A nanobody against a DUF5405 domain protein

Our starting design is a 117-residue nanobody, set against a DUF5405 domain-containing protein from Enterobacterales.

The target: MAKTFNWVFINNWFAIAKCDDSSFILADIRMDKETKVNNYPVRAVYSNKLTLIADITNLCVKRGVYLKTITTPSELMRESHHFNELSQQALFQLDN

The starting nanobody: QVQLQESGGGLVQPGGSLRLSCAASGSVSGIYLMGWYRQAPGKQREPVAISDDDEGTAYAEPVKGRFTISRDNAQNKVYLQMNSLKPEDTAVYYCWLLPLDSPPGSWGQGTQVTVSS

Structure prediction before any mutation:
């Protein structure tokens, strides 16, 4: 299991890190029930920052709809902008 | 120090299949990620498929549904099954790993995959 020193958190659901100079991983955030330590199962890998931002935004919006924290088109639009901003902020922090 | 040994590359016709293998040896106390990158002539090296130390996998979009990564944690081996190969898949394929505690990862020497009629 990876120990977190290079993870930048998008929110409580997803984290990103650099694999190398030009590629990024997206991982879930999962707490191990026995150790209470977070694990980061890998979900996706990217060589394009725009694709990364788009996918994170889409994943977060879909989860919000599924969990019913997003229930109207107006909320969907607002939350999409929010997740996009969080993703951009996380990427900026990762790049320094 | 970790050493990566690749095998399985070669020449294949479009639509064909190849299976790449890679074994990690040496001081291998904990490996988070193992996987494959590729580099085509004149292009930057790009990720292809990555497996974490449990059930997590990730694929680049051009290979989803055609390539399958698998990992043997007991033997520190990773495999790439490449089906429905296309000329665009022609590249040197590099085995790669990332230790649990820090980057950068380690690279293999690469194995050539050529898809041509």
């Amino acid at each position: 299991m990876a120990k977190t020193f290079n993870w930048v958190f998008i929110n409580n659901w997803f984290a990103i890190a650099k694999c190398d100079d030009s590629s990024f991983i997206l991982a879930d955030i999962r707490m191990d029930k026995e150790t209470k330590v977070n694990n980061y199962p890998v979900r996706a890998v990217y060589s394009n920052k725009l694709t990364l931002i788009a996918d994170i935004t889409n994943l977060c919006v879909k989860r919000g709809v599924y969990l019913k924290t997003i229930t109207t088109p107006s909320e969907l639009m607002r939350e999409s902008h929010h997740f996009n901003e969080l993703s951009q902020q996380a990427l900026f922090q990762l790049d320094n | 120090q970790v050493q990566l040994q690749e095998s399985g590359g070669g020449l294949v016709q479009p639509g064909g299949s190849l299976r790449l293998s890679c074994a990690a040896s040496g001081s291998v106390s904990g490996i988070y990620l193992m996987g494959w990158y590729r580099q085509a002539p004149g292009k930057q090296r790009e990720p292809v498929a990555i497996s974490d130390d449990d059930e997590g996998t990730a694929y680049a979009e051009p290979v989803k549904g055609r390539f399958t990564i698998s990992r043997d944690n007991a033997q520190n081996k990773v495999y790439l099954q490449m089906n429905s190969l296309k000329p665009e898949d022609t590249a040197v394929y590099y085995c790669w790993l990332l230790p649990l505690d820090s980057p950068p990862g380690s690279w293999g020497q690469g194995t050539q995959v050529t898809v041509s009629s």

Numbering runs sequentially along each chain, with no antibody scheme. Every structure and outcome here is a computed prediction, and none has been tested by experiment.

The nanobody sits mainly on the target's strands and loops. In CDR1, Y32 rests against target W7 and hydrogen-bonds to the backbone of target Y40, while L33 meets target I25 and V42. In CDR2, D52 hydrogen-bonds to the backbone of target V42, I50 touches target V45, and A58 lies over target A44 and V45. Framework Y37 hydrogen-bonds to target S23, and framework P47 covers target S23, V45 and S47. From CDR3, W96 reaches target C19 and P103 reaches target F5.

Each mutant makes one change to the binder, and we compare it with the template, meaning the best design so far.

Following S102G in CDR3, the complex shows essentially unchanged predicted binding. The serine only grazes target F5, and glycine has no lasting contact. Binder Y37 settles against target D20, but with no net benefit, so we keep the serine.

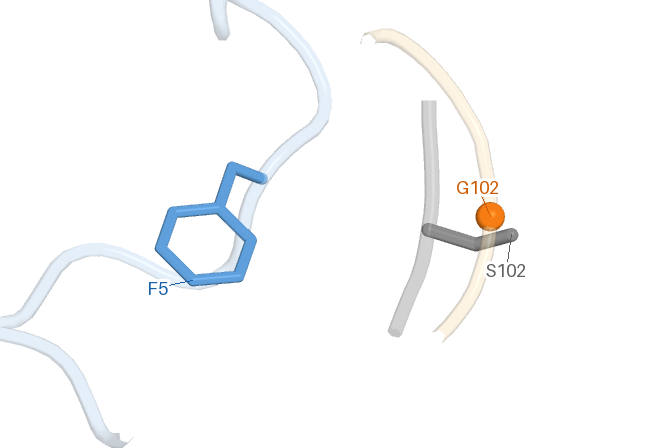
S102G beside target F5, with the old side chain in gray, the new one in orange and target residues in blue. Dashes in these pictures mark polar contacts in a single prediction; the discussion ignores those that don't recur across predictions.

Put simply, T57I in CDR2 is predicted to leave the binder sticking about as before. Threonine brushes target V42 and R43. With isoleucine, the main chain hydrogen-bonds to that of target V42, while binder L33 loses target I25. Gain and loss may cancel, and the template stands.

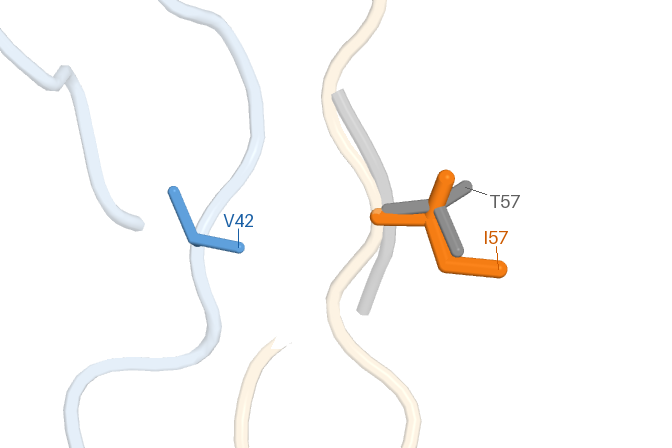
T57I with target V42.

When you put Y32G into CDR1, predicted affinity falls sharply. Glycine removes both the ring that lies against target W7 and the hydroxyl that can bond to the target Y40 backbone. The mutant has no reliable placement on the target, which suggests that this tyrosine is an anchor.

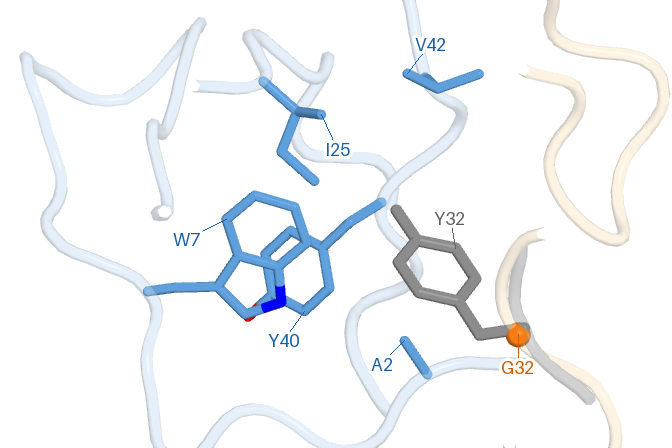
Y32G laid onto the template's pose, with target A2, W7, I25, Y40 and V42.

The binder with L100Q in CDR3 is a stronger predicted hit than the template. Leucine only skims target M1, A2 and K3, whereas glutamine lies properly against M1. A polar amide may suit the probably exposed surroundings of the target's N-terminus. This mutant becomes the template.

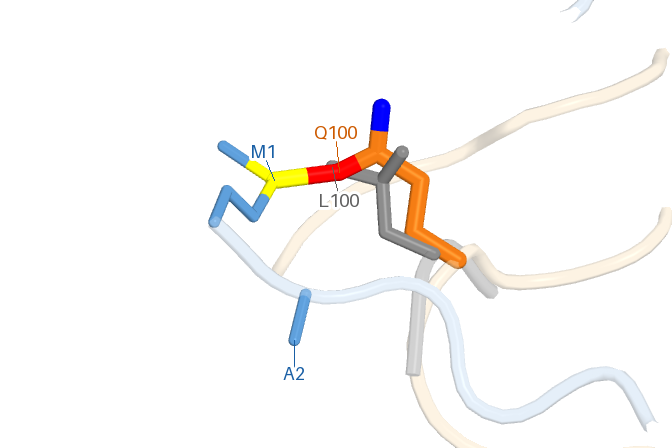
L100Q with target M1 and A2.

Following Y32L, modelled binding is badly impaired. In this template the tyrosine touches target K3, F5 and W7 and keeps its bond to the Y40 backbone. With leucine, no dependable binding arrangement emerges. Hydrophobic bulk alone apparently cannot stand in for the flat ring and its hydroxyl.

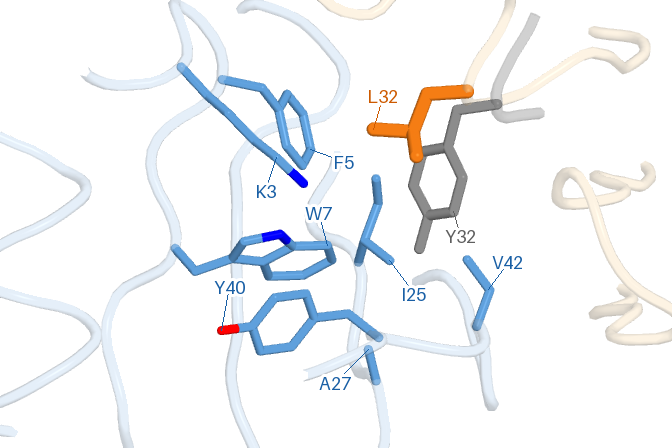
Y32L with target K3, F5, W7, I25, A27, Y40 and V42.

Q100I is expected to make the binder stick less tightly. Both side chains lie against target M1, so the contacts don't explain the difference. Still, isoleucine and leucine have both now trailed glutamine, which suggests that a greasy residue fits this spot less well.

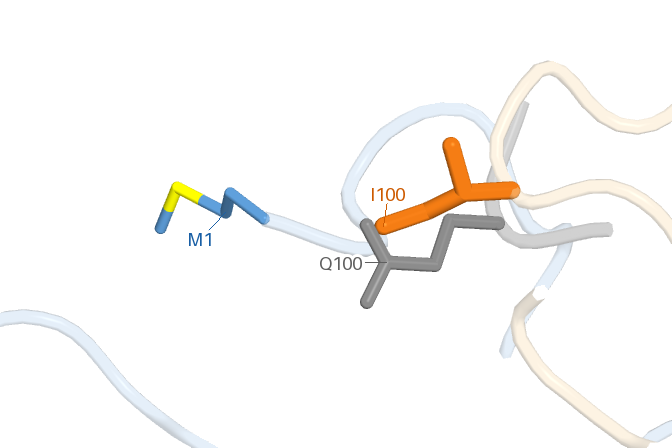
Q100I with target M1.

Put Y32D into the binder, and computed affinity drops steeply, with no trustworthy fit to the target. Aspartate is short and charged. It probably cannot cover target K3, F5 and W7 as tyrosine does, and shedding its water beside aromatic rings would be costly.

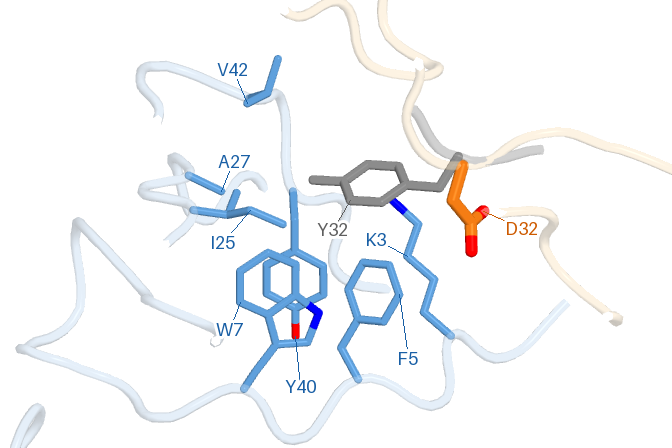
Y32D laid onto the template's pose, with target K3, F5, W7, I25, A27, Y40 and V42.

With G56A in CDR2, we have a stronger predicted hit. Glycine hardly reaches target V42, while alanine rests on target P41. Binder A58 gains target V42 and R43, and binder P47 gains target S23. In exchange, binder L33 lets go of target I25 and V42, and binder Y32 loses its bond to the target Y40 backbone. The added methyl seems to seat CDR2 better, enough to outweigh those losses. We carry it forward alongside Q100.

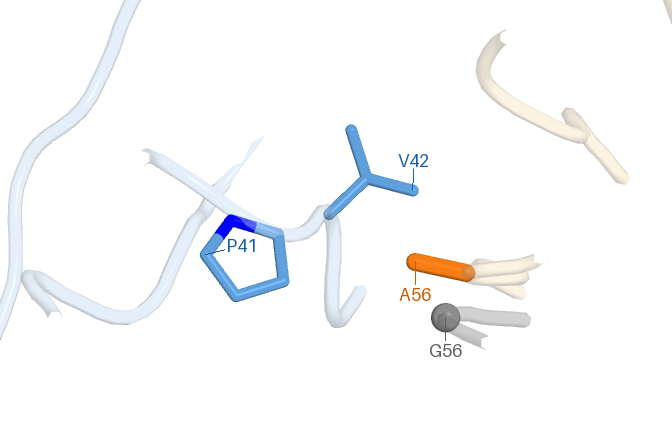
G56A with target P41 and V42.

Following D101L in CDR3, the complex shows impaired predicted binding. Aspartate lightly touches target T4, and leucine just as lightly touches target M1. An unfavorable pairing of negative charges, binder E61 near target D55, disappears without rescuing the mutant. Perhaps the cost is a hydrophobic side chain left with little to bury itself against.

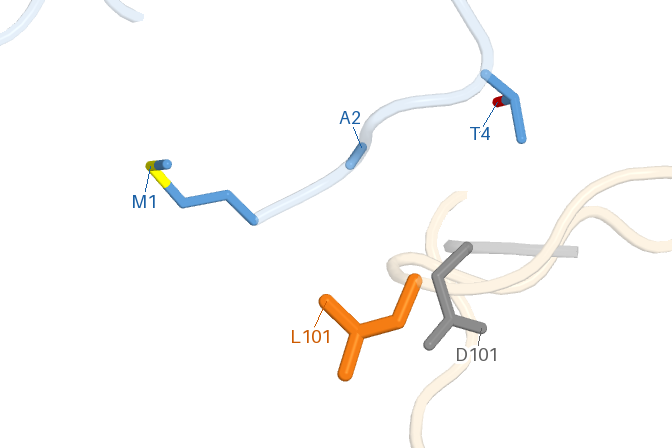
D101L with target M1, A2 and T4.

In short, Y32H is predicted to make the binder stick far less tightly. The tyrosine now leans on target F5, and with histidine the complex cannot be placed with any certainty. A smaller, more polar ring fails to substitute even though the template lacks the bond to target Y40, so the size and surface of tyrosine probably matter.

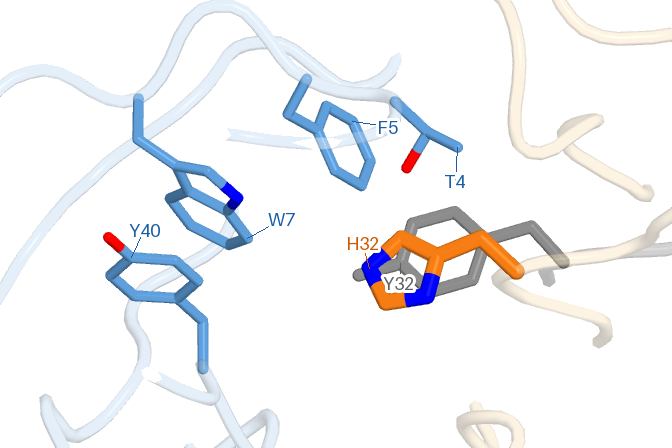
Y32H with target T4, F5, W7 and Y40.

When you put D52F into CDR2, expected affinity plunges. Aspartate sits against target V42 and hydrogen-bonds to its backbone. A phenyl ring cannot make that bond and may also crowd the site, and this mutant finds no convincing position on the target.

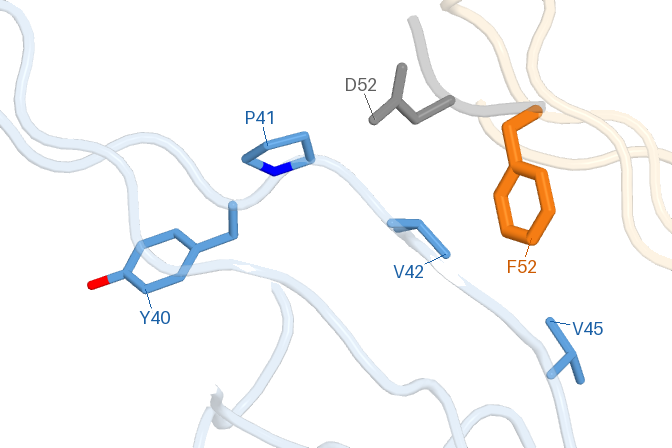
D52F with target Y40, P41, V42 and V45.

The binder with Q100K is a much weaker predicted hit. In the current template, Q100 has a backbone hydrogen bond to target T4. Lysine merely skirts target K3, T4 and F5, the nanobody shifts, and binder A58 loses target R43. Binder E61 also leaves target D55, again without rescue. A positive charge near target K3 and the N-terminus may be repelled, so polarity alone seems insufficient here.

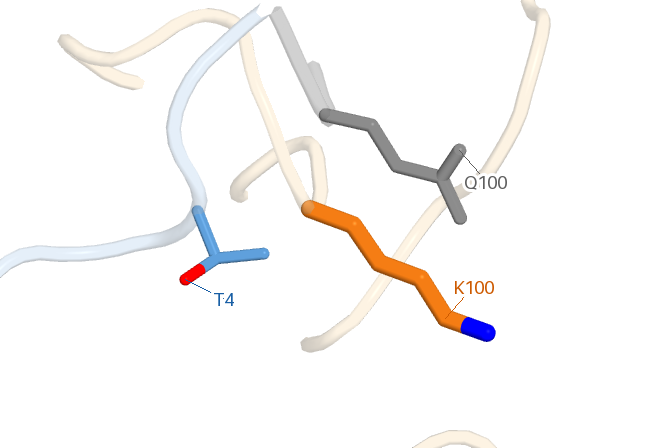
Q100K with target T4.

Following T57A, modelled binding improves. Threonine and alanine both make only glancing contact with target V42 and R43, so the contacts leave the gain unexplained. Threonine and isoleucine, which performed alike, both branch close to the backbone, and removing that branch may let CDR2 settle more easily. A57 joins A56 and Q100 in the template.

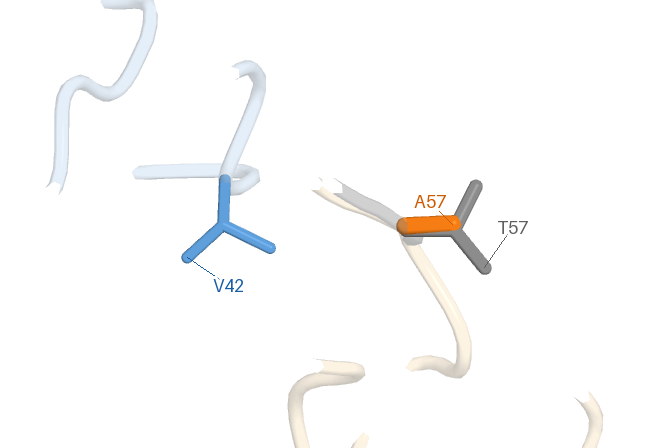
T57A with target V42.

Put simply, L98H in CDR3 should leave the binder sticking as before, by prediction. Either side chain lies against target F5, which suggests that this contact accepts a ring or an aliphatic group. Binder Y32 picks up target W7 without a clear payoff, and we keep leucine.

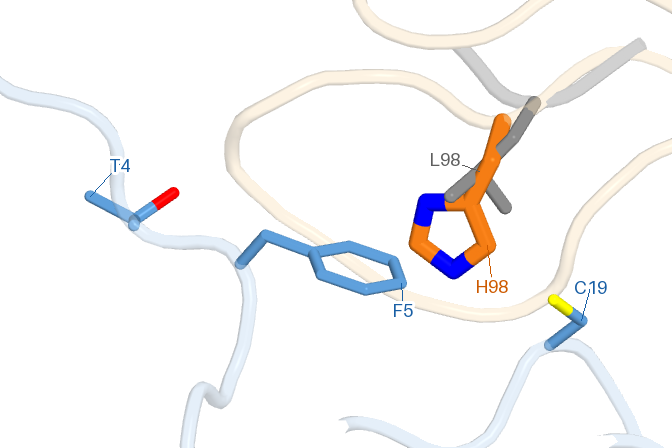
L98H with target T4, F5 and C19.

When you put A56N into the binder, predicted affinity holds. Asparagine rests on target P41 just as alanine does, although binder Y32 loses target K3. What seems to count is having a side chain to meet the proline, which glycine lacks. Alanine stays.

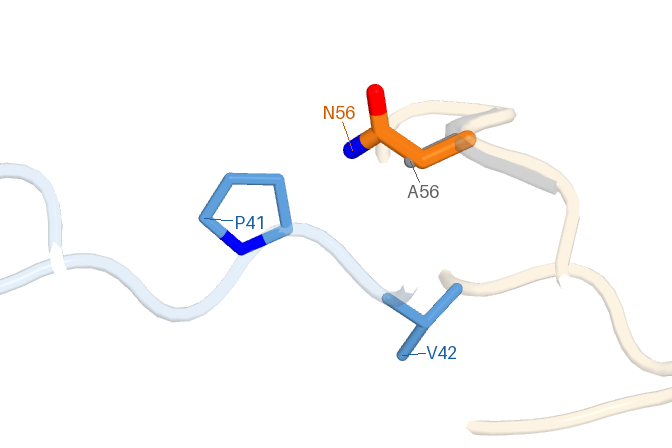
A56N with target P41 and V42.

With E55G in CDR2, the binder is a far weaker predicted hit. Neither residue has a stable contact with the target, yet the nanobody moves. Binder Y32 regains target W7 and its bond to the Y40 backbone, and binder L33 trades target F5 for I25. Binder Y37, meanwhile, loses its hydrogen bond and packing with target D20. The effect is presumably indirect, with glycine loosening the loop that carries binder D52 and A56.

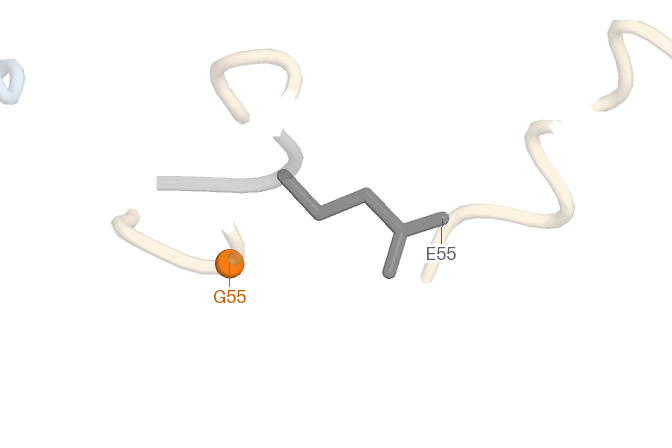
E55G, with no target residue close enough to be drawn.

Following G30N in CDR1, computed binding is about the same. Neither glycine nor asparagine engages the target in any sustained way, and binder Y32 loses target K3 at little apparent cost. The template is unchanged.

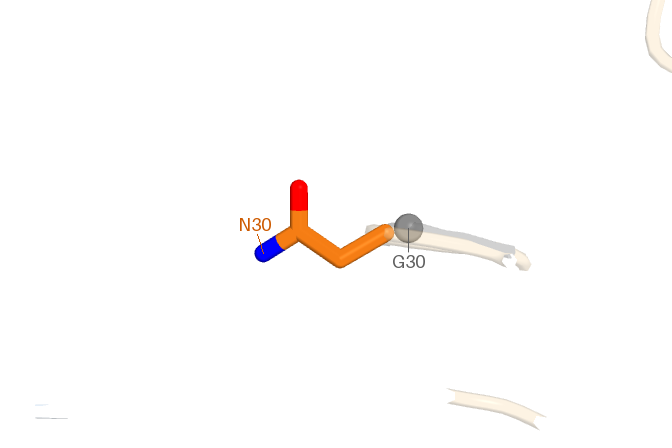
G30N, with no target residue close enough to be drawn.

I50K in CDR2 is predicted to make the binder stick much less tightly. Isoleucine fills a hydrophobic patch formed by target C19, I25 and V45. Lysine would likely bury a charge there without a partner, and no credible complex emerges.

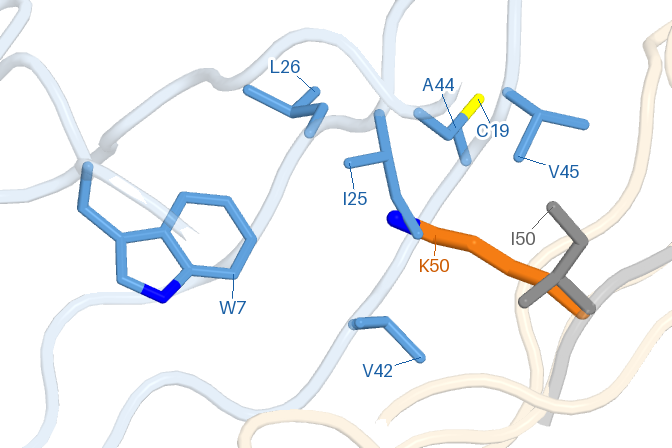
I50K laid onto the template's pose, with target W7, C19, I25, L26, V42, A44 and V45.

The best design overall therefore carries G56A, T57A and L100Q. Its predicted binding is far better than that of the start, and its interface is modelled with confidence.

The final nanobody: QVQLQESGGGLVQPGGSLRLSCAASGSVSGIYLMGWYRQAPGKQREPVAISDDDEAAAYAEPVKGRFTISRDNAQNKVYLQMNSLKPEDTAVYYCWLLPQDSPPGSWGQGTQVTVSS

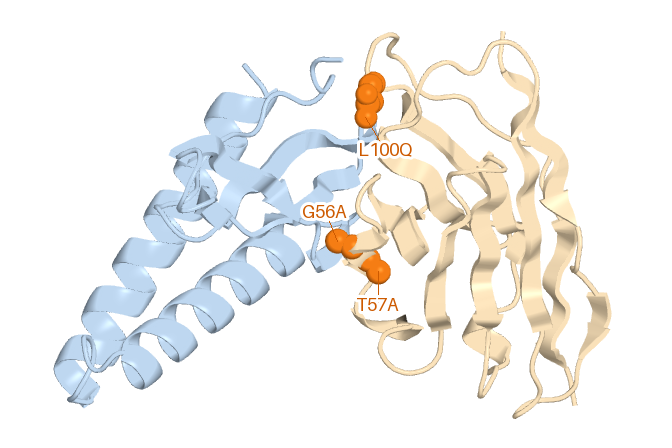
The whole final complex, with the target in pale blue, the binder in pale orange and the side chains that differ from the start as orange spheres.

So what does this target want? The predictions favor tyrosine at binder position 32 against target K3 and F5, hydrophobic isoleucine at 50 over target C19, I25 and V45, and aspartate at 52 bonding to the target V42 backbone. Around these, binder L33 and L98 meet target F5, Y37 hydrogen-bonds to target D20 and S23, P47 and A58 cover the target's stretch from V42 to S47, Y59 pairs backbones with target V45, and W96 touches target C19. Of these supporting residues, only L98 has been varied.

At the edges, the predictions favor alanine or asparagine at binder 56 to meet target P41, alanine at 57, and neutral, polar glutamine at 100, while 30, 98 and 102 tolerate the changes tried. They argue against replacing Y32 with anything smaller, and against charge at 50, a bulky ring at 52, lysine at 100, greasy side chains at 100 or 101, and glycine at 55, a position that appears to matter without holding on to the target itself.